The target is a protease inhibitor I9 family protein from Bacillaceae, possibly a single domain of it.

Target sequence: MNSSIYVDPKIDLNSEESIEVIIQFKTNPAKVQIALSDAGLTLDQAMQNVEESHKRFEAELIRISNEHLISFDILNRYKEVYNGVAMRIQGVNIKYLLQSSEMKAIHLNSQMSIPIQPNDPRYQI

Starting binder: MPEEEIYEFIPIDEEDVPDDPQNQRIYSLFVELSNILEELAKGKVPKAIFETIFSNRNALAGILERRRRR

Folding the sequences together gives this model.
């Protein structure tokens, strides 16, 4: 069983169109880490763990993009109560991301029918 | 037409939460995630993010339910 990454079935992996996806990382978000810590993990330490997960993922992404000549665009980074990114990428290139050791899930970026503010501070630290 | 997205919010009474620091931190995050979900429901939000936060909130509720003060 090579990959345990969940791939949203709504994603068209054969599409040459650029699509927006939400990627969830395996590293828990900072506030979840704090709540579950036996040792009183500080917010700074939990955020450092999250920062390192983003660095690992982006290093993987750069390596994969160089190997397969992939274009991508990181649209948002989420760190405090969600750990992951919003990304734009062609559907046909998502299969190359599935080698990631940091990715837990990838979902099509669909919106709930509720107005939101851009740059909600709860999603950006 | 109903969507399959029914969000059952598991309740936790504060008086049922044990006094130890870890369970109090879990309860505090449970409350915070509940408040965040309420605010997100007023605006437009990526569905995957809302559902992950919802799932995390209910996972914390499950932990607290198993540890109820009795």
């Amino acid at each position: 069983m090579n990959s345990s990454i969940y791939v949203d079935p709504k994603i068209d992996l054969n599409s040459e169109e650029s699509i927006e996806v939400i990627i969830q990382f395996k590293t828990n978000p900072a506030k979840v880490q704090i709540a579950l810590s036996d040792a009183g993990l500080t917010l700074d330490q939990a955020m450092q763990n999250v920062e390192e997960s983003h660095k690992r993922f982006e290093a993987e992404l750069i390596r994969i993009s160089n190997e397969h000549l992939i274009s991508f665009d990181i649209l948002n980074r989420y760190k405090e109560v969600y750990n992951g990114v919003a990304m734009r990428i062609q559907g046909v290139n998502i299969k190359y991301l599935l080698q990631s050791s940091e990715m837990k899930a990838i979902h099509l970026n669909s919106q709930m029918s509720i107005p939101i503010q851009p740059n909600d501070p709860r999603y950006q630290i | 037409m109903p969507e399959e997205e029914i969000y059952e919010f598991i309740p936790i009474d504060e008086e049922d939460v044990p006094d130890d620091p870890q369970n109090q931190r879990i309860y505090s995050l449970f409350v915070e995630l509940s408040n965040i979900l309420e605010e997100l429901a007023k605006g437009k939000v990526p569905k995957a993010i809302f559902e992950t936060i919802f799932s995390n909130r209910n996972a914390l509720a499950g932990i607290l339910e198993r540890r109820r003060r009795r």

All structures here are modelled, so read every effect on binding as a prediction, not a measurement.

Problem: If the binder takes the swaps valine 45 to proline and phenylalanine 50 to tyrosine, is the complex more or less stable?

Solution: More stable, as modelled, so this mutant becomes the working design. The binder repositions, but both residues still lie against target Met112, and position 45 keeps its backbone hydrogen bond there. Proline may stiffen the loop between the binder's helices, while Tyr50 preserves an aromatic ring in the second helix.

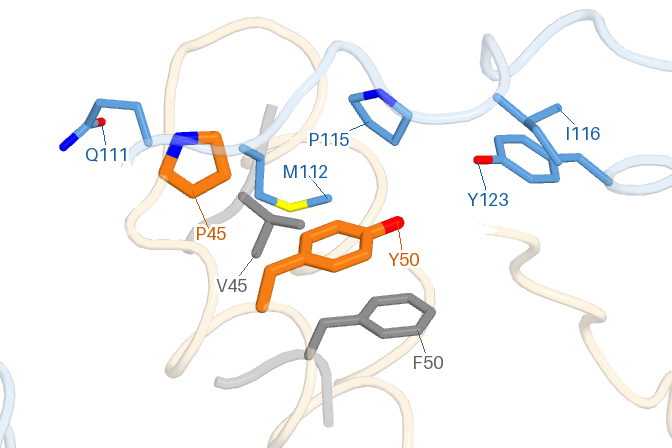
Valine 45 to proline and phenylalanine 50 to tyrosine, old side chains gray and new ones orange, with target Gln111, Met112 and Pro115 in blue. Only one of the repeated predictions is pictured each time, with dashes for its possible hydrogen bonds; the discussion ignores those that don't recur across predictions.

Problem: Would alanine 41 to methionine, asparagine 56 to arginine and isoleucine 63 to valine be a gain or a loss?

Solution: Neither is predicted, and the working design stays. In a shifted arrangement, first-helix Met41 reaches target Met112 and second-helix Arg56 leans on target Val32, while Val63 loses a faint touch on target Leu36. The added contact brings no net benefit.

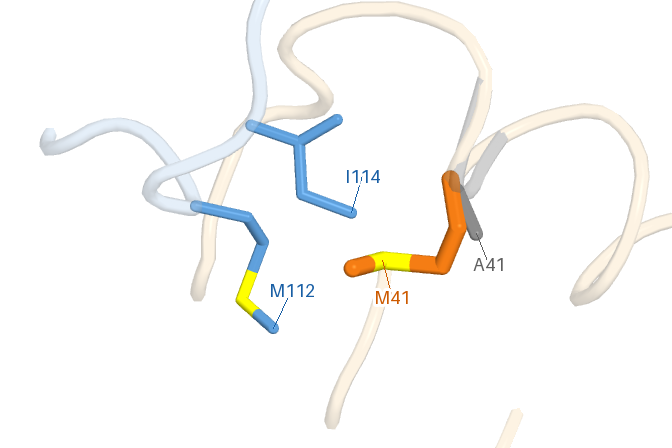
Alanine 41 to methionine near target Met112 and Ile114, with the old binder overlaid on the new pose.

Problem: Do proline 45 to serine and lysine 47 to isoleucine make a weaker binder?

Solution: Yes, far weaker in prediction, with no reliable placement on the target. Binder Pro45 and Lys47 had formed backbone hydrogen bonds to target Met112 and Ser110, respectively. Changing both may unsettle that pairing.

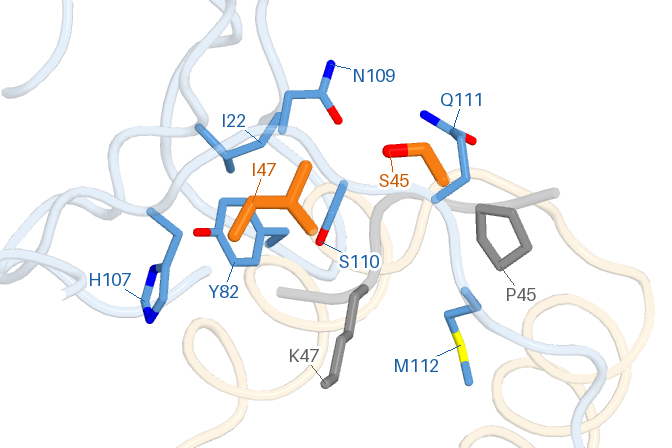
Proline 45 to serine and lysine 47 to isoleucine, overlaid on the earlier pose near target Ser110 and Met112.

Problem: Do methionine 1 to asparagine, arginine 25 to asparagine and serine 28 to aspartate damage the interface?

Solution: No, predicted binding benefits, and all three carry forward. Arg25, in the binder's first helix, only grazed target Ile34, and none of the new residues makes a lasting contact. Binder Glu32 even stops resting against target Lys31. The contacts leave this gain unexplained.

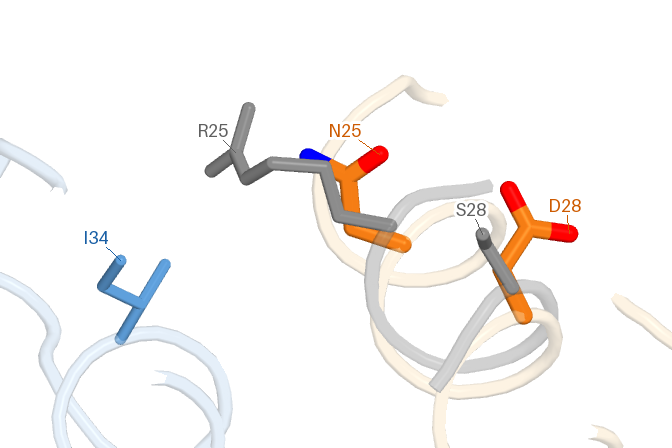
Arginine 25 to asparagine and serine 28 to aspartate, with target Ile34.

Problem: Do leucine 29 to alanine, lysine 44 to isoleucine and asparagine 56 to threonine bring stronger binding?

Solution: Yes, stronger binding is predicted, giving a new working design. First-helix Ala29 keeps target Lys31 but releases Val32, which binder Thr56 now meets more fully. Ile44, in the loop, still touches target Gln111. The binder resettles, bringing its Asn25 against target Ile34 and its Glu32 back against Lys31. A smaller residue at 29 may improve the fit, though no swap is isolated.

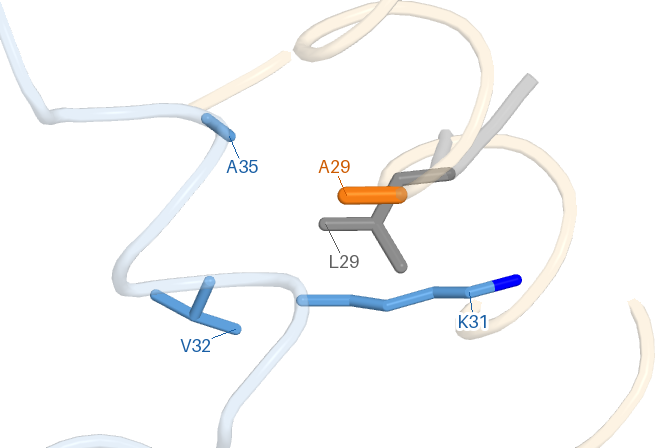
Leucine 29 to alanine beside target Lys31, Val32 and Ala35.

Problem: With lysine 47 to glutamate and leucine 60 to valine, is the complex more or less stable?

Solution: Much less stable, as modelled, and no trustworthy arrangement emerges. Binder Lys47 sat near target Lys10, so reversing its charge looks attractive, and second-helix Leu60 only brushed target Ala35 and Leu36. Those contacts do not explain the collapse.

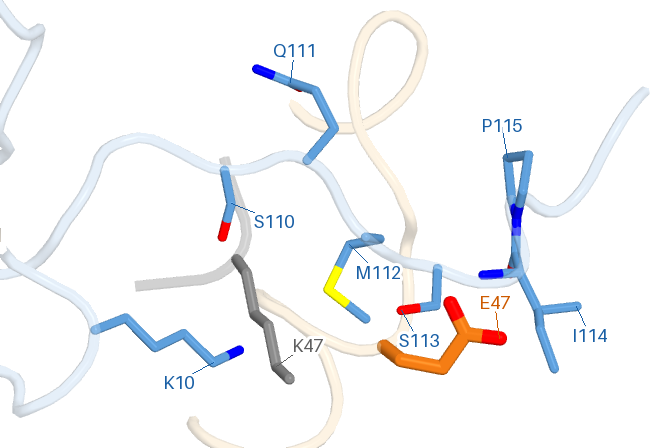
Lysine 47 to glutamate, overlaid on the earlier pose near target Lys10, Ser110 and Met112.

Problem: Would glutamate 4 to leucine, isoleucine 26 to leucine and lysine 47 to glutamate be a gain or a loss?

Solution: A predicted loss. Binder Glu47 does form a salt bridge with target Lys10, plus another hydrogen bond to Ser110. Leu26 keeps target Ala35, but the binder moves, its Glu32 leaves target Val81, and position 4 loses a light touch on target Ile114. Pairing charges does not guarantee a better mutant.

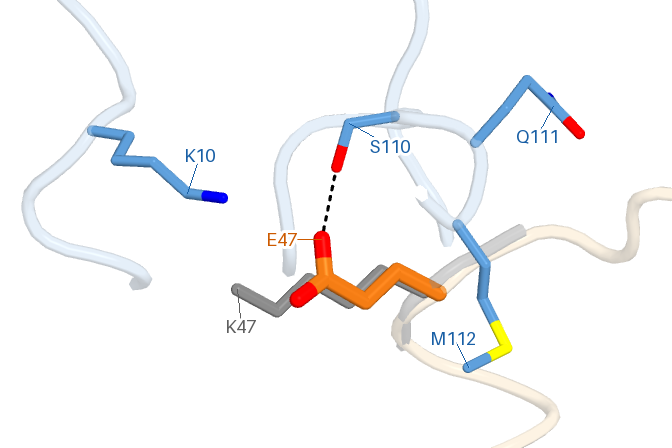
Lysine 47 to glutamate with target Lys10, Ser110 and Met112.

Problem: Does isoleucine 36 to alanine make a weaker binder?

Solution: Not weaker; it is predicted to be stronger, and joins the working design. This lone first-helix swap keeps contact with target Val81. Binder Asp28 now lies against target Lys31, although binder Glu32 loses its salt bridge there and binder Gln22 its hydrogen bond to target Asp38. Alanine favors helices and may fit more comfortably than branched isoleucine.

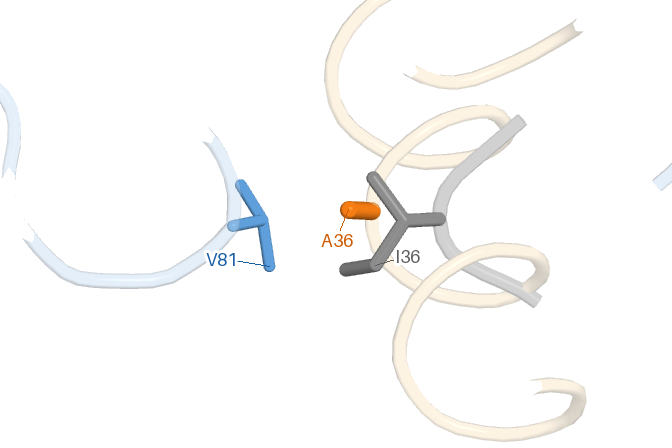
Isoleucine 36 to alanine facing target Val81.

Problem: Do isoleucine 6 to leucine and alanine 36 to glycine damage the interface?

Solution: No, predicted binding holds, but neither swap is kept. Binder position 6 remains off the interface, and Gly36 only skims target Val81. Perhaps compensating, binder Leu33 reaches target Val32 and binder Glu32 regains its salt bridge with target Lys31.

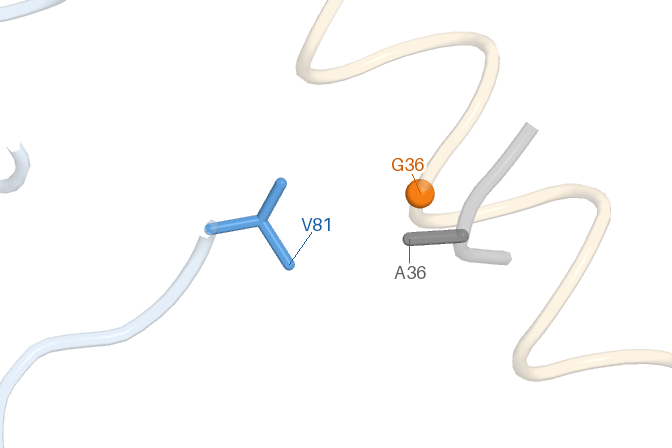
Alanine 36 to glycine facing target Val81.

Problem: Do leucine 37 to isoleucine, glycine 43 to leucine and proline 45 to leucine bring stronger binding?

Solution: No, predicted binding weakens greatly. Binder Ile37 stays clear of the target, while Leu43 reaches target Tyr123. Leu45 keeps the backbone hydrogen bond to target Met112 but no longer nestles against it. Glycine and proline both help shape turns, so replacing them together may strain the binder's loop.

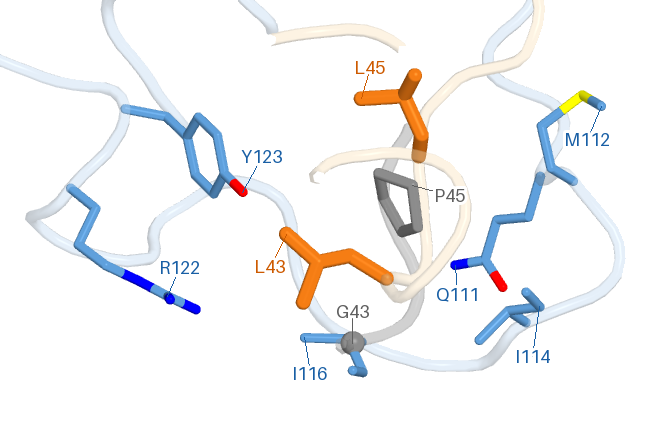
Proline 45 to leucine and glycine 43 to leucine near target Met112 and Tyr123.

Problem: With phenylalanine 9 to tyrosine, isoleucine 26 to threonine and tyrosine 50 to glutamate, is the complex more or less stable?

Solution: Far less stable, as modelled. Binder Tyr9 makes no lasting contact, and Thr26 adds a hydrogen bond to the backbone of target Ala35. But Glu50 hardly reaches target Met112, and binder Tyr7 and Lys47 stop pressing against it as the binder moves. A carboxylate is probably poor cover for this greasy methionine.

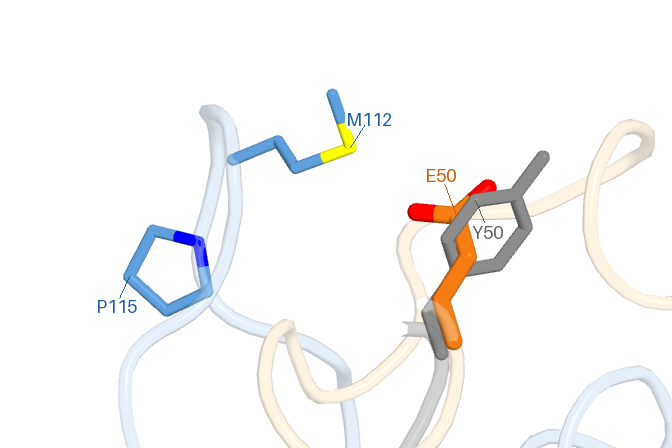
Tyrosine 50 to glutamate beside target Met112 and Pro115.

Problem: Would glutamate 38 to glutamine and proline 45 to threonine be a gain or a loss?

Solution: Neither, in prediction, so the working design stands. First-helix Gln38 grazes target Ile125. Binder Thr45 retains only the backbone hydrogen bond to target Met112, while binder Ala41 and Tyr50 pick up target Ile114. Proline therefore appears replaceable here.

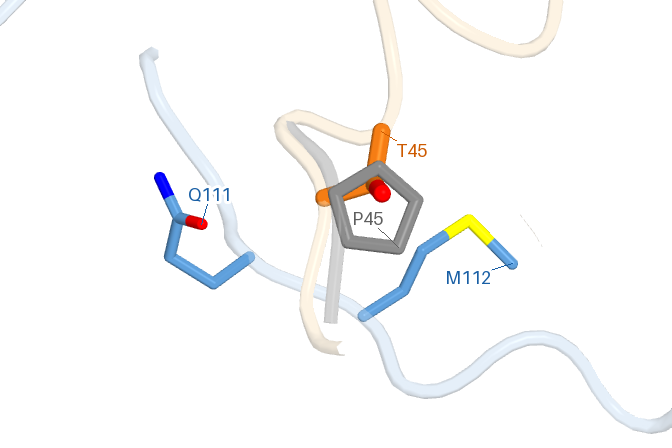
Proline 45 to threonine beside target Gln111 and Met112.

Problem: Do aspartate 28 to glycine, lysine 47 to asparagine and arginine 57 to glutamine make a weaker binder?

Solution: Yes, a weaker one is predicted. Binder Asn47 adds hydrogen bonds along target Ser110, Gln111 and Met112, and position 57 stays out of contact. However, Gly28 gives up aspartate's salt bridge with target Lys31, though binder Glu32 forms one instead. Glycine may also loosen the first helix.

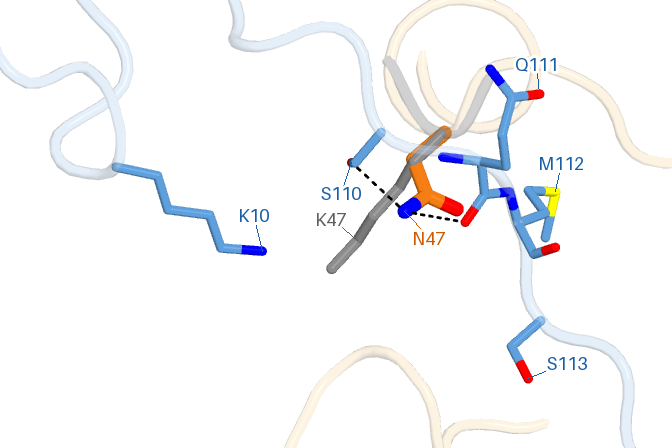
Lysine 47 to asparagine with target Lys10, Ser110, Gln111 and Met112.

Problem: Do alanine 29 to valine, serine 34 to tryptophan and tyrosine 50 to leucine damage the interface?

Solution: Yes, predicted binding suffers badly. Binder Val29 adds target Ala35, Leu50 touches target Met112 and Ile114, and first-helix Trp34 finds no steady partner. Meanwhile binder Asn25 leaves target Ile34, and binder Asp28 cedes its salt bridge with target Lys31 to Glu32. Crowding at 29 or the missing ring at 50 could be responsible.

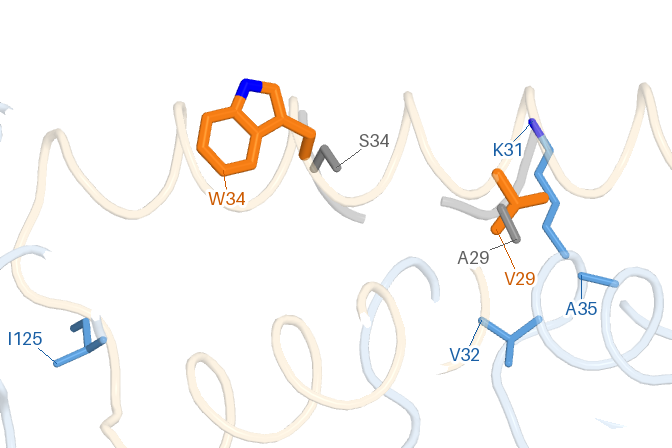
Alanine 29 to valine and serine 34 to tryptophan, with target Lys31, Val32, Ala35 and Ile125.

Problem: Do phenylalanine 9 to valine and leucine 33 to tyrosine bring stronger binding?

Solution: No, predicted binding weakens. First-helix Tyr33 keeps target Val81, hydrogen bonds to its backbone and reaches target Val32, but binder Thr56 loses Val32. The ring may be too bulky, or binder Phe9, though off the interface, may support the fold.

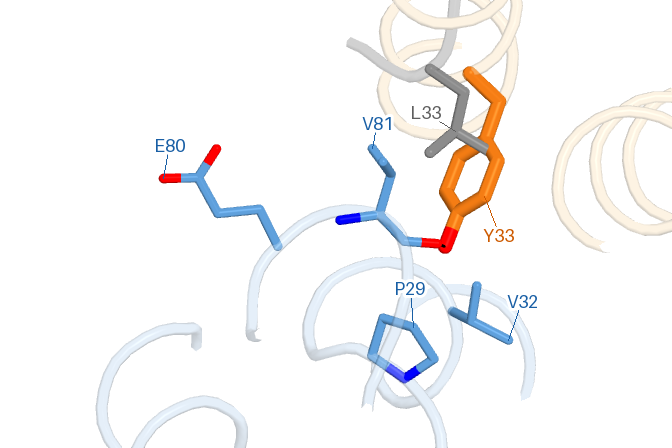
Leucine 33 to tyrosine near target Val32 and Val81.

Problem: With alanine 29 to serine, leucine 37 to valine and threonine 52 to valine, is the complex more or less stable?

Solution: Less stable, as modelled. The binder shifts, with its Ser29 still against target Lys31 and its Val37 out of contact. Second-helix Val52 keeps target Tyr82 and adds Gln24. The contacts offer no clear cause, though serine and valine suit helices less than alanine and leucine do.

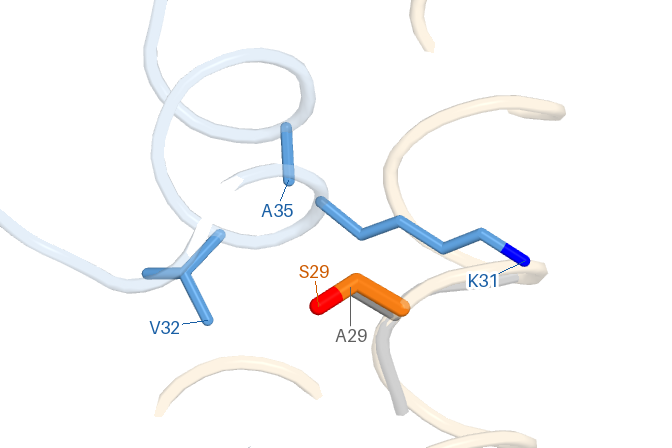
Alanine 29 to serine beside target Lys31, Val32 and Ala35.

The best design is the isoleucine 36 to alanine mutant, which also carries Asn1, Asn25, Asp28, Ala29, Ile44, Pro45, Tyr50 and Thr56. Its interface is confidently modelled, and it is predicted to bind far better than the starting binder.

Final binder: NPEEEIYEFIPIDEEDVPDDPQNQNIYDAFVELSNALEELAKGIPPKAIYETIFSTRNALAGILERRRRR

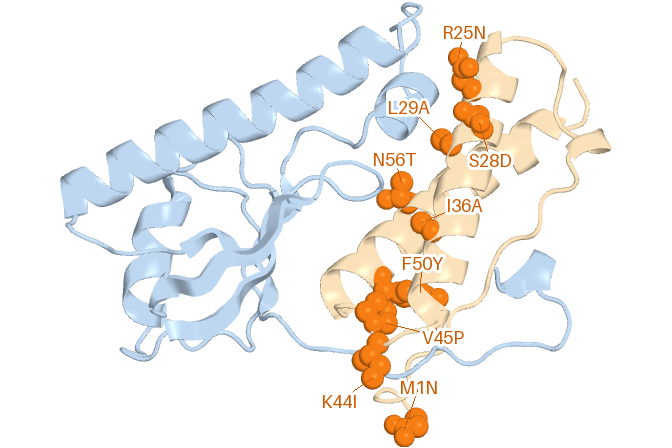
The final complex, target pale blue and binder pale orange, with side chains that differ from the start as orange spheres.

The predictions favor a binder whose positions 45 and 47 pair backbones with target Met112 and Ser110, with an aromatic residue at 50 covering the methionine. Proline suits 45, and threonine is tolerated. Every mutant lacking Lys47 fares worse, though always alongside other swaps.

The binder's Pro46, Ala48, Ile49 and Ile53, never varied, supply nonpolar cover for target Ile22, Tyr78, Val81 and Tyr82. Along the first helix, the predictions favor an acid near target Lys31, leucine at 33 and alanine at 29 and 36, with only the gain at 36 shown in isolation.

They suggest avoiding charge at 50, added bulk at 29 and 33, and replacing the loop's glycine and proline together. Extra hydrogen bonds or salt bridges are not, by themselves, a sign of better predicted binding.